Designing a minibinder against a Pteriomorphia death domain-containing protein

The target, a death domain-containing protein from Pteriomorphia, or possibly one domain of it: MGKKSPQKLDKAQNSASQQSSSTSALKKEAAVLKDTSLAVLSRELGALDKHSGLMLGMYLNVPNTTIVNIANAASDDGYSDVSDRTRIDTTQKILLTWKDSWKDMRPKIKEREKVKELARAVTEMGKSEMASVITEKHGENAELTADAFTGLTS

The starting binder, 65 residues long: QSSFIEKLIRFQKALRETTNEEEMEELYREFARGLPAKEKYQLKKALKELKKEKKKKKKKKKKKK

Folding the sequences together gives this model.
Amino acid sequence: MGKKSPQKLDKAQNSASQQSSSTSALKKEAAVLKDTSLAVLSRELGALDKHSGLMLGMYLNVPNTTIVNIANAASDDGYSDVSDRTRIDTTQKILLTWKDSWKDMRPKIKEREKVKELARAVTEMGKSEMASVITEKHGENAELTADAFTGLTS
Amino acid sequence: QSSFIEKLIRFQKALRETTNEEEMEELYREFARGLPAKEKYQLKKALKELKKEKKKKKKKKKKKK
């Protein structure tokens, strides 16, 4: 009977002692889907080439009008001459839009299903090794890191 | 494939400049010519999204008037 540490802390954390506990839905959010992990993925895809981040959005079924609106907000020339920073930023916006789209879904989708959808879309883009990194890190309950993607191209 | 995103951007711009659905369908056929099935599907999705957007705008304008 573990009465040694106060159960009130667990209860308070569970109920209302931390209003920010809604942000600490760490028990529910997969580490590879945290904003920091998606930022790493965005950097890897944006640095890869001009269009991979936008194409990933399409494979993730982000509305095409949303993808195009994001691209147009970032570029005056139809996304034809964009910096690496612009590619990374647009990719990140698309991934965050995709993540937010699950909030409206009923019934709620389990985190592992979201991870499987991301890995599937990356695979469909032809980046099977990157998809394997995502799956592996998810199994480790770990965030994505740039080191995990090192040496996967070529 | 990398040029498809640029085509999609041009397609959405053209759709926004049209005034009726018949012209939108003609634009779809023009832009989709020669594309793989997956890319045609994506253009069709964009077409449906823009049609929905235009109907929403038309409803707002009519209610205001």
């Amino acid at each position: 009977m573990g009465k040694k540490s106060p159960q009130k802390l667990d209860k308070a954390q569970n109920s209302a002692s931390q209003q920010s506990s809604s942000t600490s839905a760490l028990k529910k959010e997969a580490a590879v889907l945290k904003d920091t992990s998606l930022a790493v993925l965005s950097r890897e895809l944006g640095a890869l080439d001009k269009h991979s981040g936008l194409m990933l959005g399409m494979y993730l079924n982000v509305p095409n009008t949303t993808i195009v609106n994001i691209a147009n907000a970032a570029s005056d020339d139809g996304y034809s001459d964009v910096s690496d920073r612009t590619r990374i930023d647009t990719t990140q916006k698309i991934l965050l839009t995709w993540k937010d789209s699950w909030k409206d879904m009923r019934p709620k989708i389990k985190e592992r299903e979201k991870v499987k959808e991301l890995a599937r879309a990356v695979t469909e883009m032809g980046k099977s090794e990157m998809a394997s990194v995502i799956t592996e890190k998810h199994g480790e309950n770990a965030e994505l890191t740039a080191d995990a993607f090192t040496g996967l191209t070529s | 494939q990398s040029s498809f995103i640029e085509k999609l951007i041009r397609f959405q711009k053209a759709l926004r400049e049209t005034t009726n659905e018949e012209e939108m369908e003609e634009l779809y056929r023009e832009f989709a010519r020669g594309l793989p099935a997956k890319e045609k599907y994506q253009l069709k999705k964009a077409l449906k999204e823009l049609k929905k957007e235009k109907k929403k705008k038309k409803k707002k304008k009519k209610k205001k008037k």

The site is a mostly helical patch of the target. It offers the nonpolar side chains of L54, M55, M58 and V68, alongside polar N64, T65 and N69 and loops bearing K50, H51, P63 and G78 to S80. The binder meets it with helix 1 and helix 3. Every structure and every effect on binding described here is computed, and none has been measured. Each round makes substitutions in the running best, which at first is the starting binder.

1. What happens when the binder takes I9M in helix 1 and K45T in helix 3? Predicted binding is reduced. I9 had rested against the target's V68 and G78, while K45 only grazed N61, V62 and N64. The variant cannot be placed reliably, so its contacts are unknown. Flexible methionine may fill the space less snugly than branched isoleucine, but either substitution could be responsible, and both are dropped.

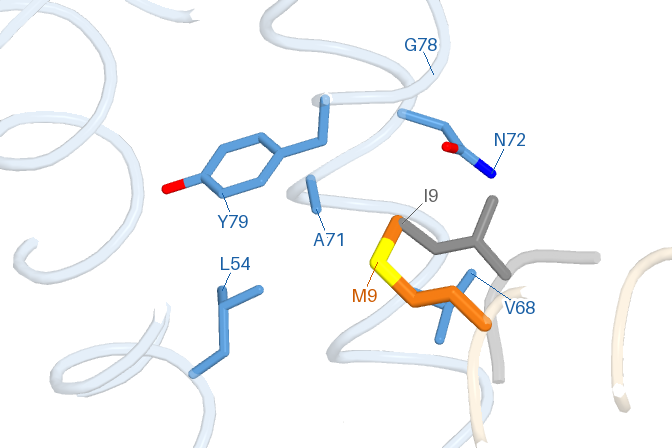
Binder substitution I9M near target V68 and G78, with the old side chain gray, the new one orange and target residues blue. Only one of the repeated predictions is pictured each time, with dashes for its possible hydrogen bonds; only those that persist from model to model count as bonds in the text.

2. How does the binder fare with E6W in helix 1 and Q42N in helix 3? The predicted effect is strongly negative. E6 had formed a salt bridge with the target's K50 and touched H51 and S80, while Q42 lay against M58 and hydrogen-bonded to N64. No dependable pose emerges. A bulky ring may crowd the polar loops, or the shorter amide may fall short of N64. Neither is kept.

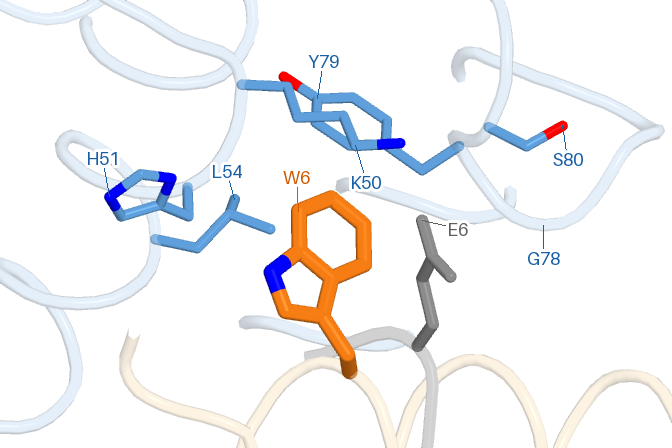
E6W beside target K50, H51 and S80.

3. What about E6Q together with I9V, both in helix 1? Predicted binding is essentially unchanged. Q6 keeps the contact with the target's S80 but loses H51 and the salt bridge to K50. The smaller V9 still meets V68 but no longer reaches G78. The salt bridge therefore seems dispensable, at least in this pairing. The running best stays as it is.

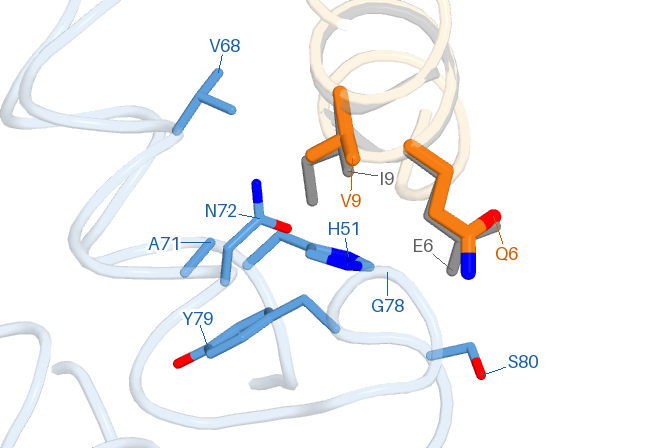
E6Q and I9V with target H51, V68, G78 and S80.

4. Suppose helix 1 receives I5W and E6K instead? The pair is predicted to destabilize the complex severely, and no trustworthy pose is found. I5 had nestled among the target's H51, L54 and M55, where tryptophan may be too large. Lysine at position 6 would bring a positive charge close to the target's K50. Both explanations are plausible, and both substitutions are discarded.

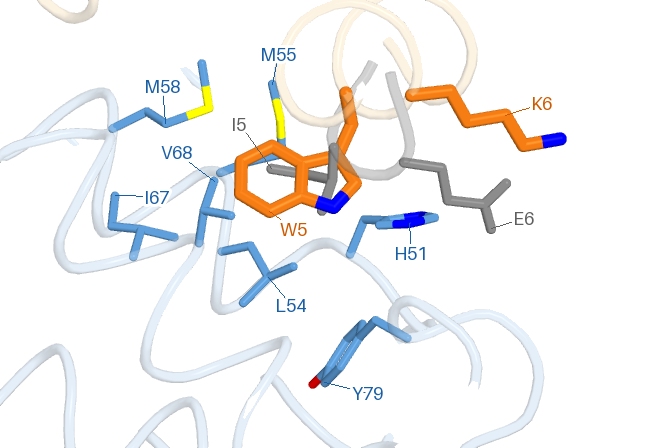
I5W and E6K near target H51, L54 and M55.

5. What follows from L27I in helix 2 and A46S in helix 3? Predicted affinity increases greatly. The contacts do not explain why: position 27 has no lasting contact with the target before or after, and serine at 46 only brushes the target's N64, as alanine did. A small hydroxyl could suit that polar neighbor, or I27 could alter how the binder's helices settle together. Both enter the running best.

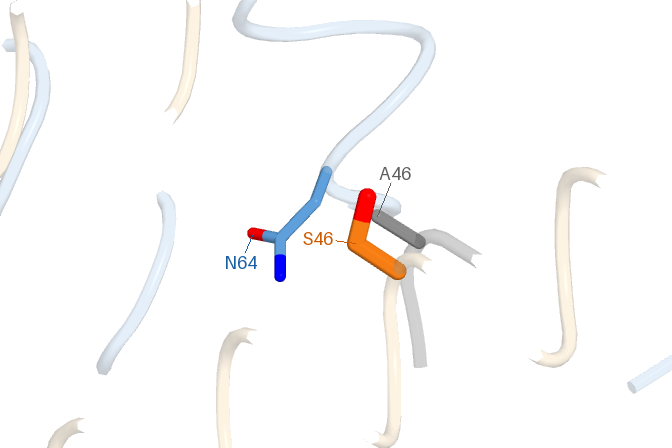
A46S next to target N64.

6. What does I5Q do on its own in helix 1? Predicted binding is sharply reduced, and the variant has no reliable placement. Here the loss belongs to a single substitution. Isoleucine had covered the target's H51, L54 and M55, and a polar amide pays a price for leaving water when it finds no hydrogen-bond partner. This largely oily spot appears to need a nonpolar side chain, and I5 stays.

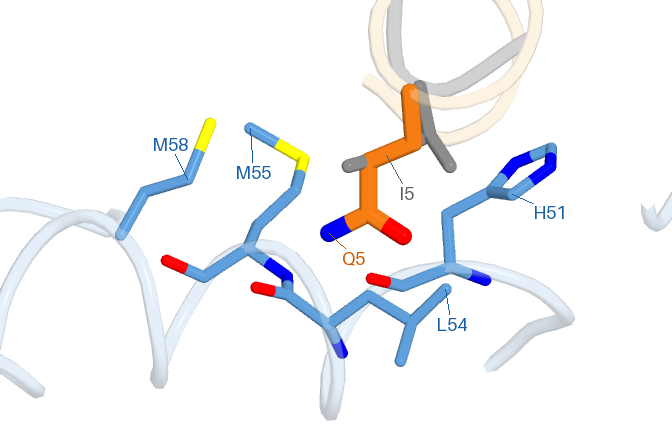
I5Q overlaid on the earlier design's pose, with target H51, L54, M55 and M58.

7. How do Q42N and S46L, both in helix 3, compare with the running best? They underperform badly in silico. N42 retains the contact with the target's M58 and the backbone hydrogen bond to N64, but loses the side-chain bond to N64. L46 now presses against N64 and T65.

Elsewhere, the binder's Q12 gives up T65 and its bond to the N64 backbone while gaining one to N69, E49 leaves P63, and S2 settles against H51. The shorter amide, the bulkier leucine or both may disturb the polar network around N64. Neither goes forward.

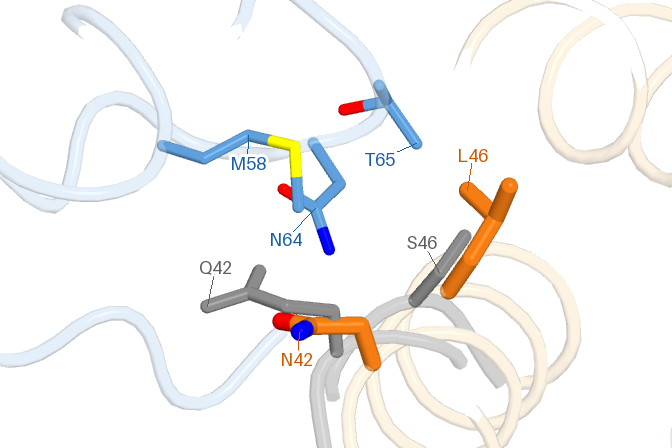
Q42N and S46L against target M58, N64 and T65.

8. What comes of S2V near the binder's N terminus and E49K in helix 3? Predicted affinity decreases steeply, with no credible pose. S2 had only skimmed the target's H51. E49 had lain along P63, N64 and T65, hydrogen-bonding to the backbone of N64 and T65 and to the T65 side chain. A carboxylate can accept bonds from backbone NH groups and lysine cannot, which makes E49K the likelier cause. Both are set aside.

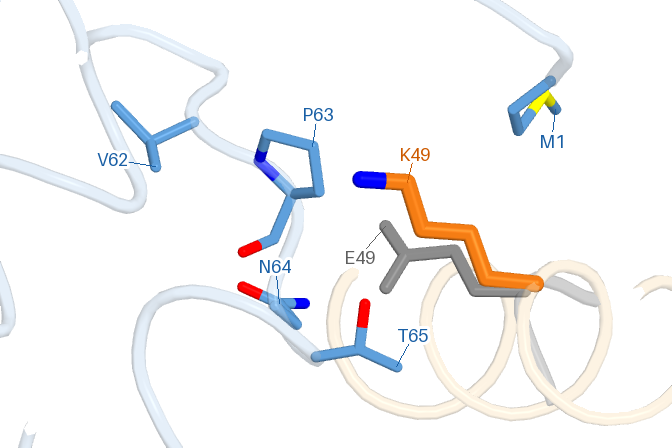
E49K superimposed on the earlier design's pose, beside target P63, N64 and T65.

9. What is the effect of E6D in helix 1 with K45Q in helix 3? The predicted effect is negative, and large. D6 hydrogen-bonds to the target's H51 but loses S80 and the K50 salt bridge. Q45 loses lysine's faint contacts with M58, N61, V62 and N64. The binder's S2 also moves against H51, and E49 lies less closely against N64.

Round 3 tolerated losing the salt bridge, so that alone is an unlikely explanation. Aspartate's shorter reach, its weaker liking for helices or the loss of K45 may contribute. The running best is unaltered.

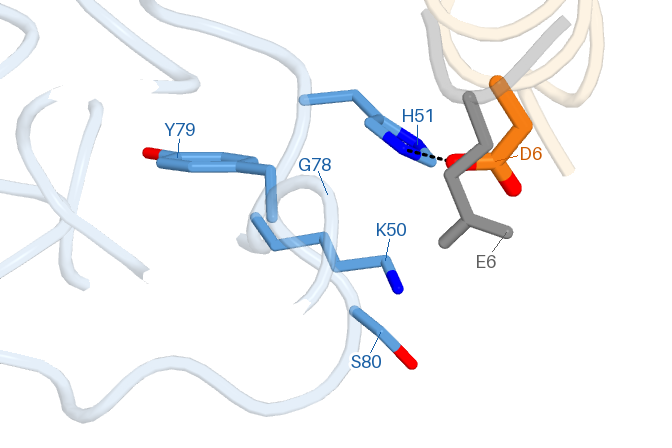
E6D with target K50, H51 and S80.

10. Where do F4L and L8A, both in helix 1, leave the design? They are predicted to destabilize the complex greatly. F4 had leaned on the target's M58, and L8 on N64 and V68. No pose can be trusted, but both replacements are smaller and probably leave nonpolar surface uncovered. Their shares of the loss cannot be separated, and F4 and L8 remain.

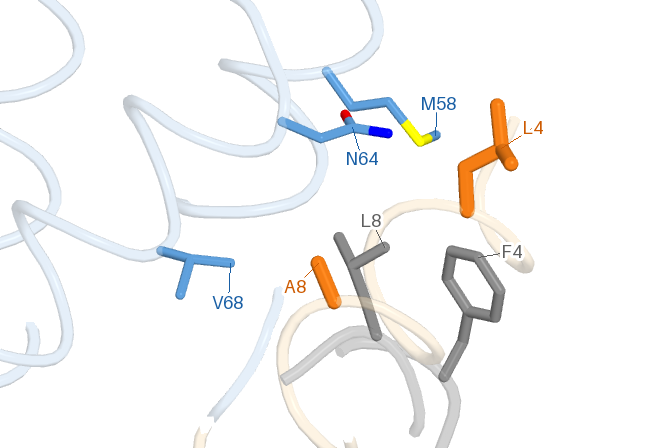
F4L and L8A near target M58, N64 and V68.

11. What if helix 3 carries Q42S and E49N? This variant falls far behind in silico and cannot be docked with confidence. Q42 and E49 had both hydrogen-bonded to the target's N64, with E49 also holding T65. The replacements are polar but shorter, and asparagine lacks glutamate's charge. Polarity alone is apparently not enough when a side chain must reach a particular partner, so the original pair is retained.

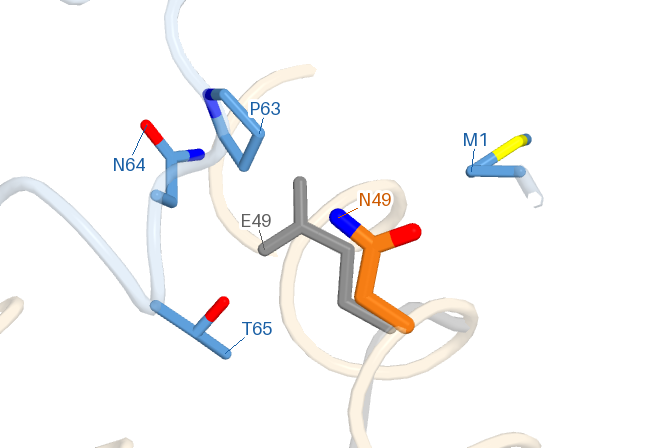
E49N mapped onto the earlier design's pose, with target P63, N64 and T65.

12. How does the design respond to I5M in helix 1 and R29E in helix 2? Predicted affinity stays about level. M5 keeps the target's H51, L54 and M55 and extends to M58, while position 29 makes no sustained target contact in either form. Meanwhile the binder's E6 loses S80, and E49 loses its bond to the T65 side chain. Set beside tryptophan and glutamine, methionine suggests that position 5 accepts a nonpolar side chain of moderate size. The substitutions are not adopted.

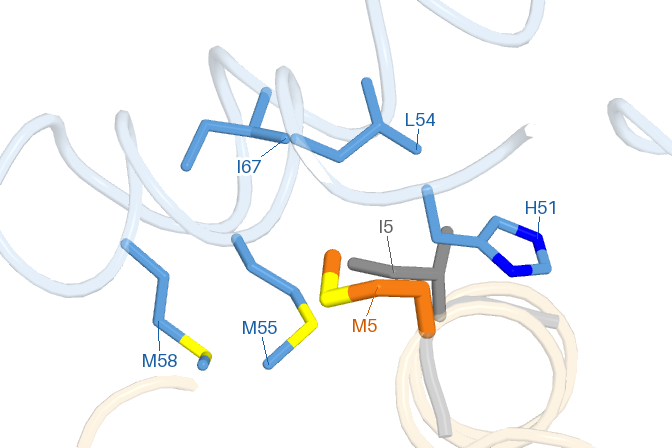
I5M among target H51, L54, M55 and M58.

13. What do E6A and L8T bring to helix 1? Predicted binding is heavily reduced, and the pose is uncertain. Alanine is too short to make the contacts E6 had with the target's K50, H51 and S80. Threonine is smaller and more polar than the leucine that met N64 and V68. As in round 10, shrinking position 8 accompanies a large loss, though again with a second substitution present. Both are left out.

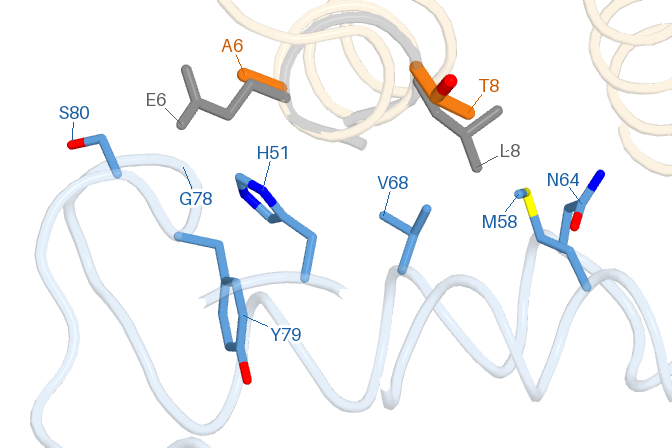
E6A and L8T placed on the earlier design's pose, near target H51, N64, V68 and S80.

14. What results from K13R in helix 1 and L50V in helix 3? The predicted effect is positive. Position 13 has no persistent target contact as lysine or arginine, and V50 only grazes the target's T65, where leucine had sat firmly. The contacts offer no clear reason for the gain, although a smaller side chain might ease the fit beside T65. Both join the running best.

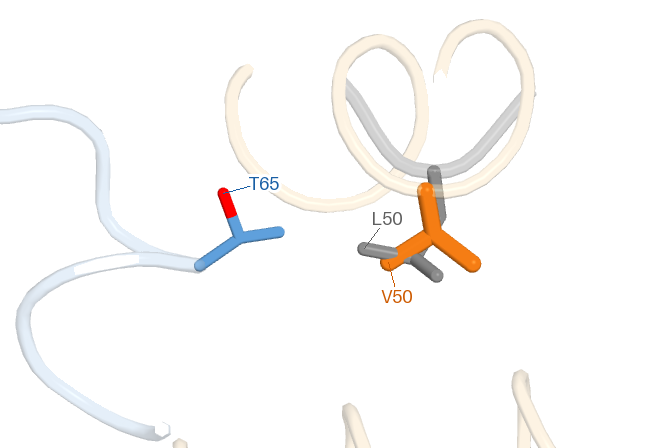
L50V beside target T65.

15. How do E49I and E53Y, both in helix 3, turn out? Predicted affinity decreases markedly, and no convincing pose is obtained. E49 had touched the target's P63 and N64 and bonded to the backbone of N64 and T65, bonds that isoleucine's side chain cannot form. E53 had made only glancing contact with T65. The result fits the other replacements of E49, though tyrosine may share the blame. Both glutamates stay.

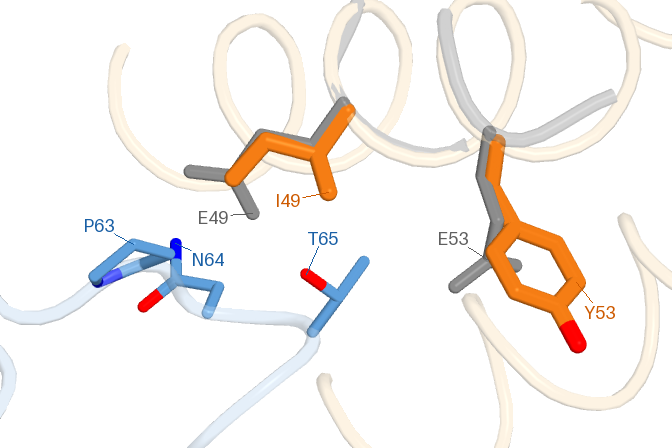
E49I and E53Y overlaid on the earlier design's pose, with target P63, N64 and T65.

16. What does Q12V alone do in helix 1? It is predicted to stabilize the complex. Q12 had hydrogen-bonded to the backbone of the target's N64 and touched T65 and V68, of which valine keeps only V68. The binder's I9, however, gains contacts with A71 and Y79. A compact nonpolar side chain probably suits V68 and lets helix 1 seat more closely, outweighing the lost hydrogen bond. Q12V is carried forward.

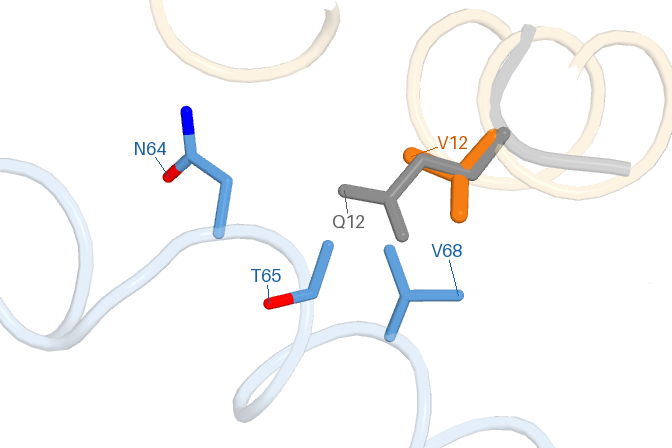
Q12V with target N64, T65 and V68.

The best design overall comes from round 16 and carries Q12V, K13R, L27I, A46S and L50V. It far outperforms the starting binder in silico, and its interface is modelled with confidence.

Its sequence is: QSSFIEKLIRFVRALRETTNEEEMEEIYREFARGLPAKEKYQLKKSLKEVKKEKKKKKKKKKKKK

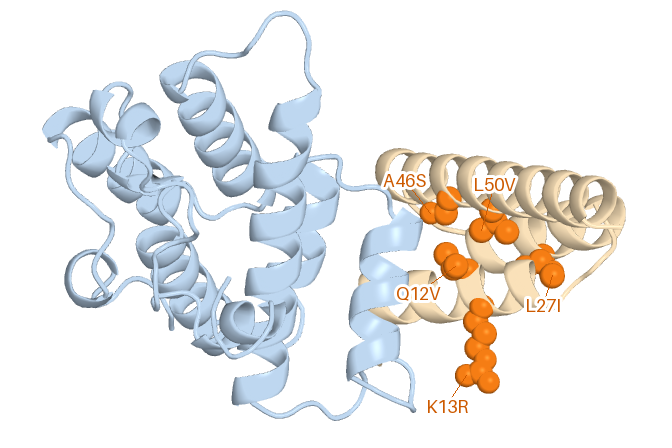
The whole final complex, with the target pale blue, the binder pale orange and side chains that differ from the start as orange spheres.

On helix 1, the predictions favor a nonpolar face: F4 on the target's M58, I5 among H51, L54 and M55, L8 against N64 and V68, I9 across V68, A71, G78 and Y79, and V12 on V68. Position 5 appears to need a medium-sized hydrophobic side chain, while F4 and L8 seem best kept at full size. At the edges, the binder's R16 hydrogen-bonds to N69 and E6 pairs with K50. Glutamine is tolerated at position 6 alongside I9V.

On helix 3, they favor long polar side chains around the target's N64 and T65: Q42 bonding to N64, and E49 bonding to the backbone of both. Smaller residues are favored at 46 and 50, though neither is tested alone. In the final model, S46 also hydrogen-bonds to N64 and E53 rests on T65.

The clearest thing to avoid is a polar residue such as glutamine at position 5. Paired substitutions also argue, less directly, against shortening Q42, replacing E49 or K45, shrinking L8, and putting a bulky, positive or short side chain at position 6.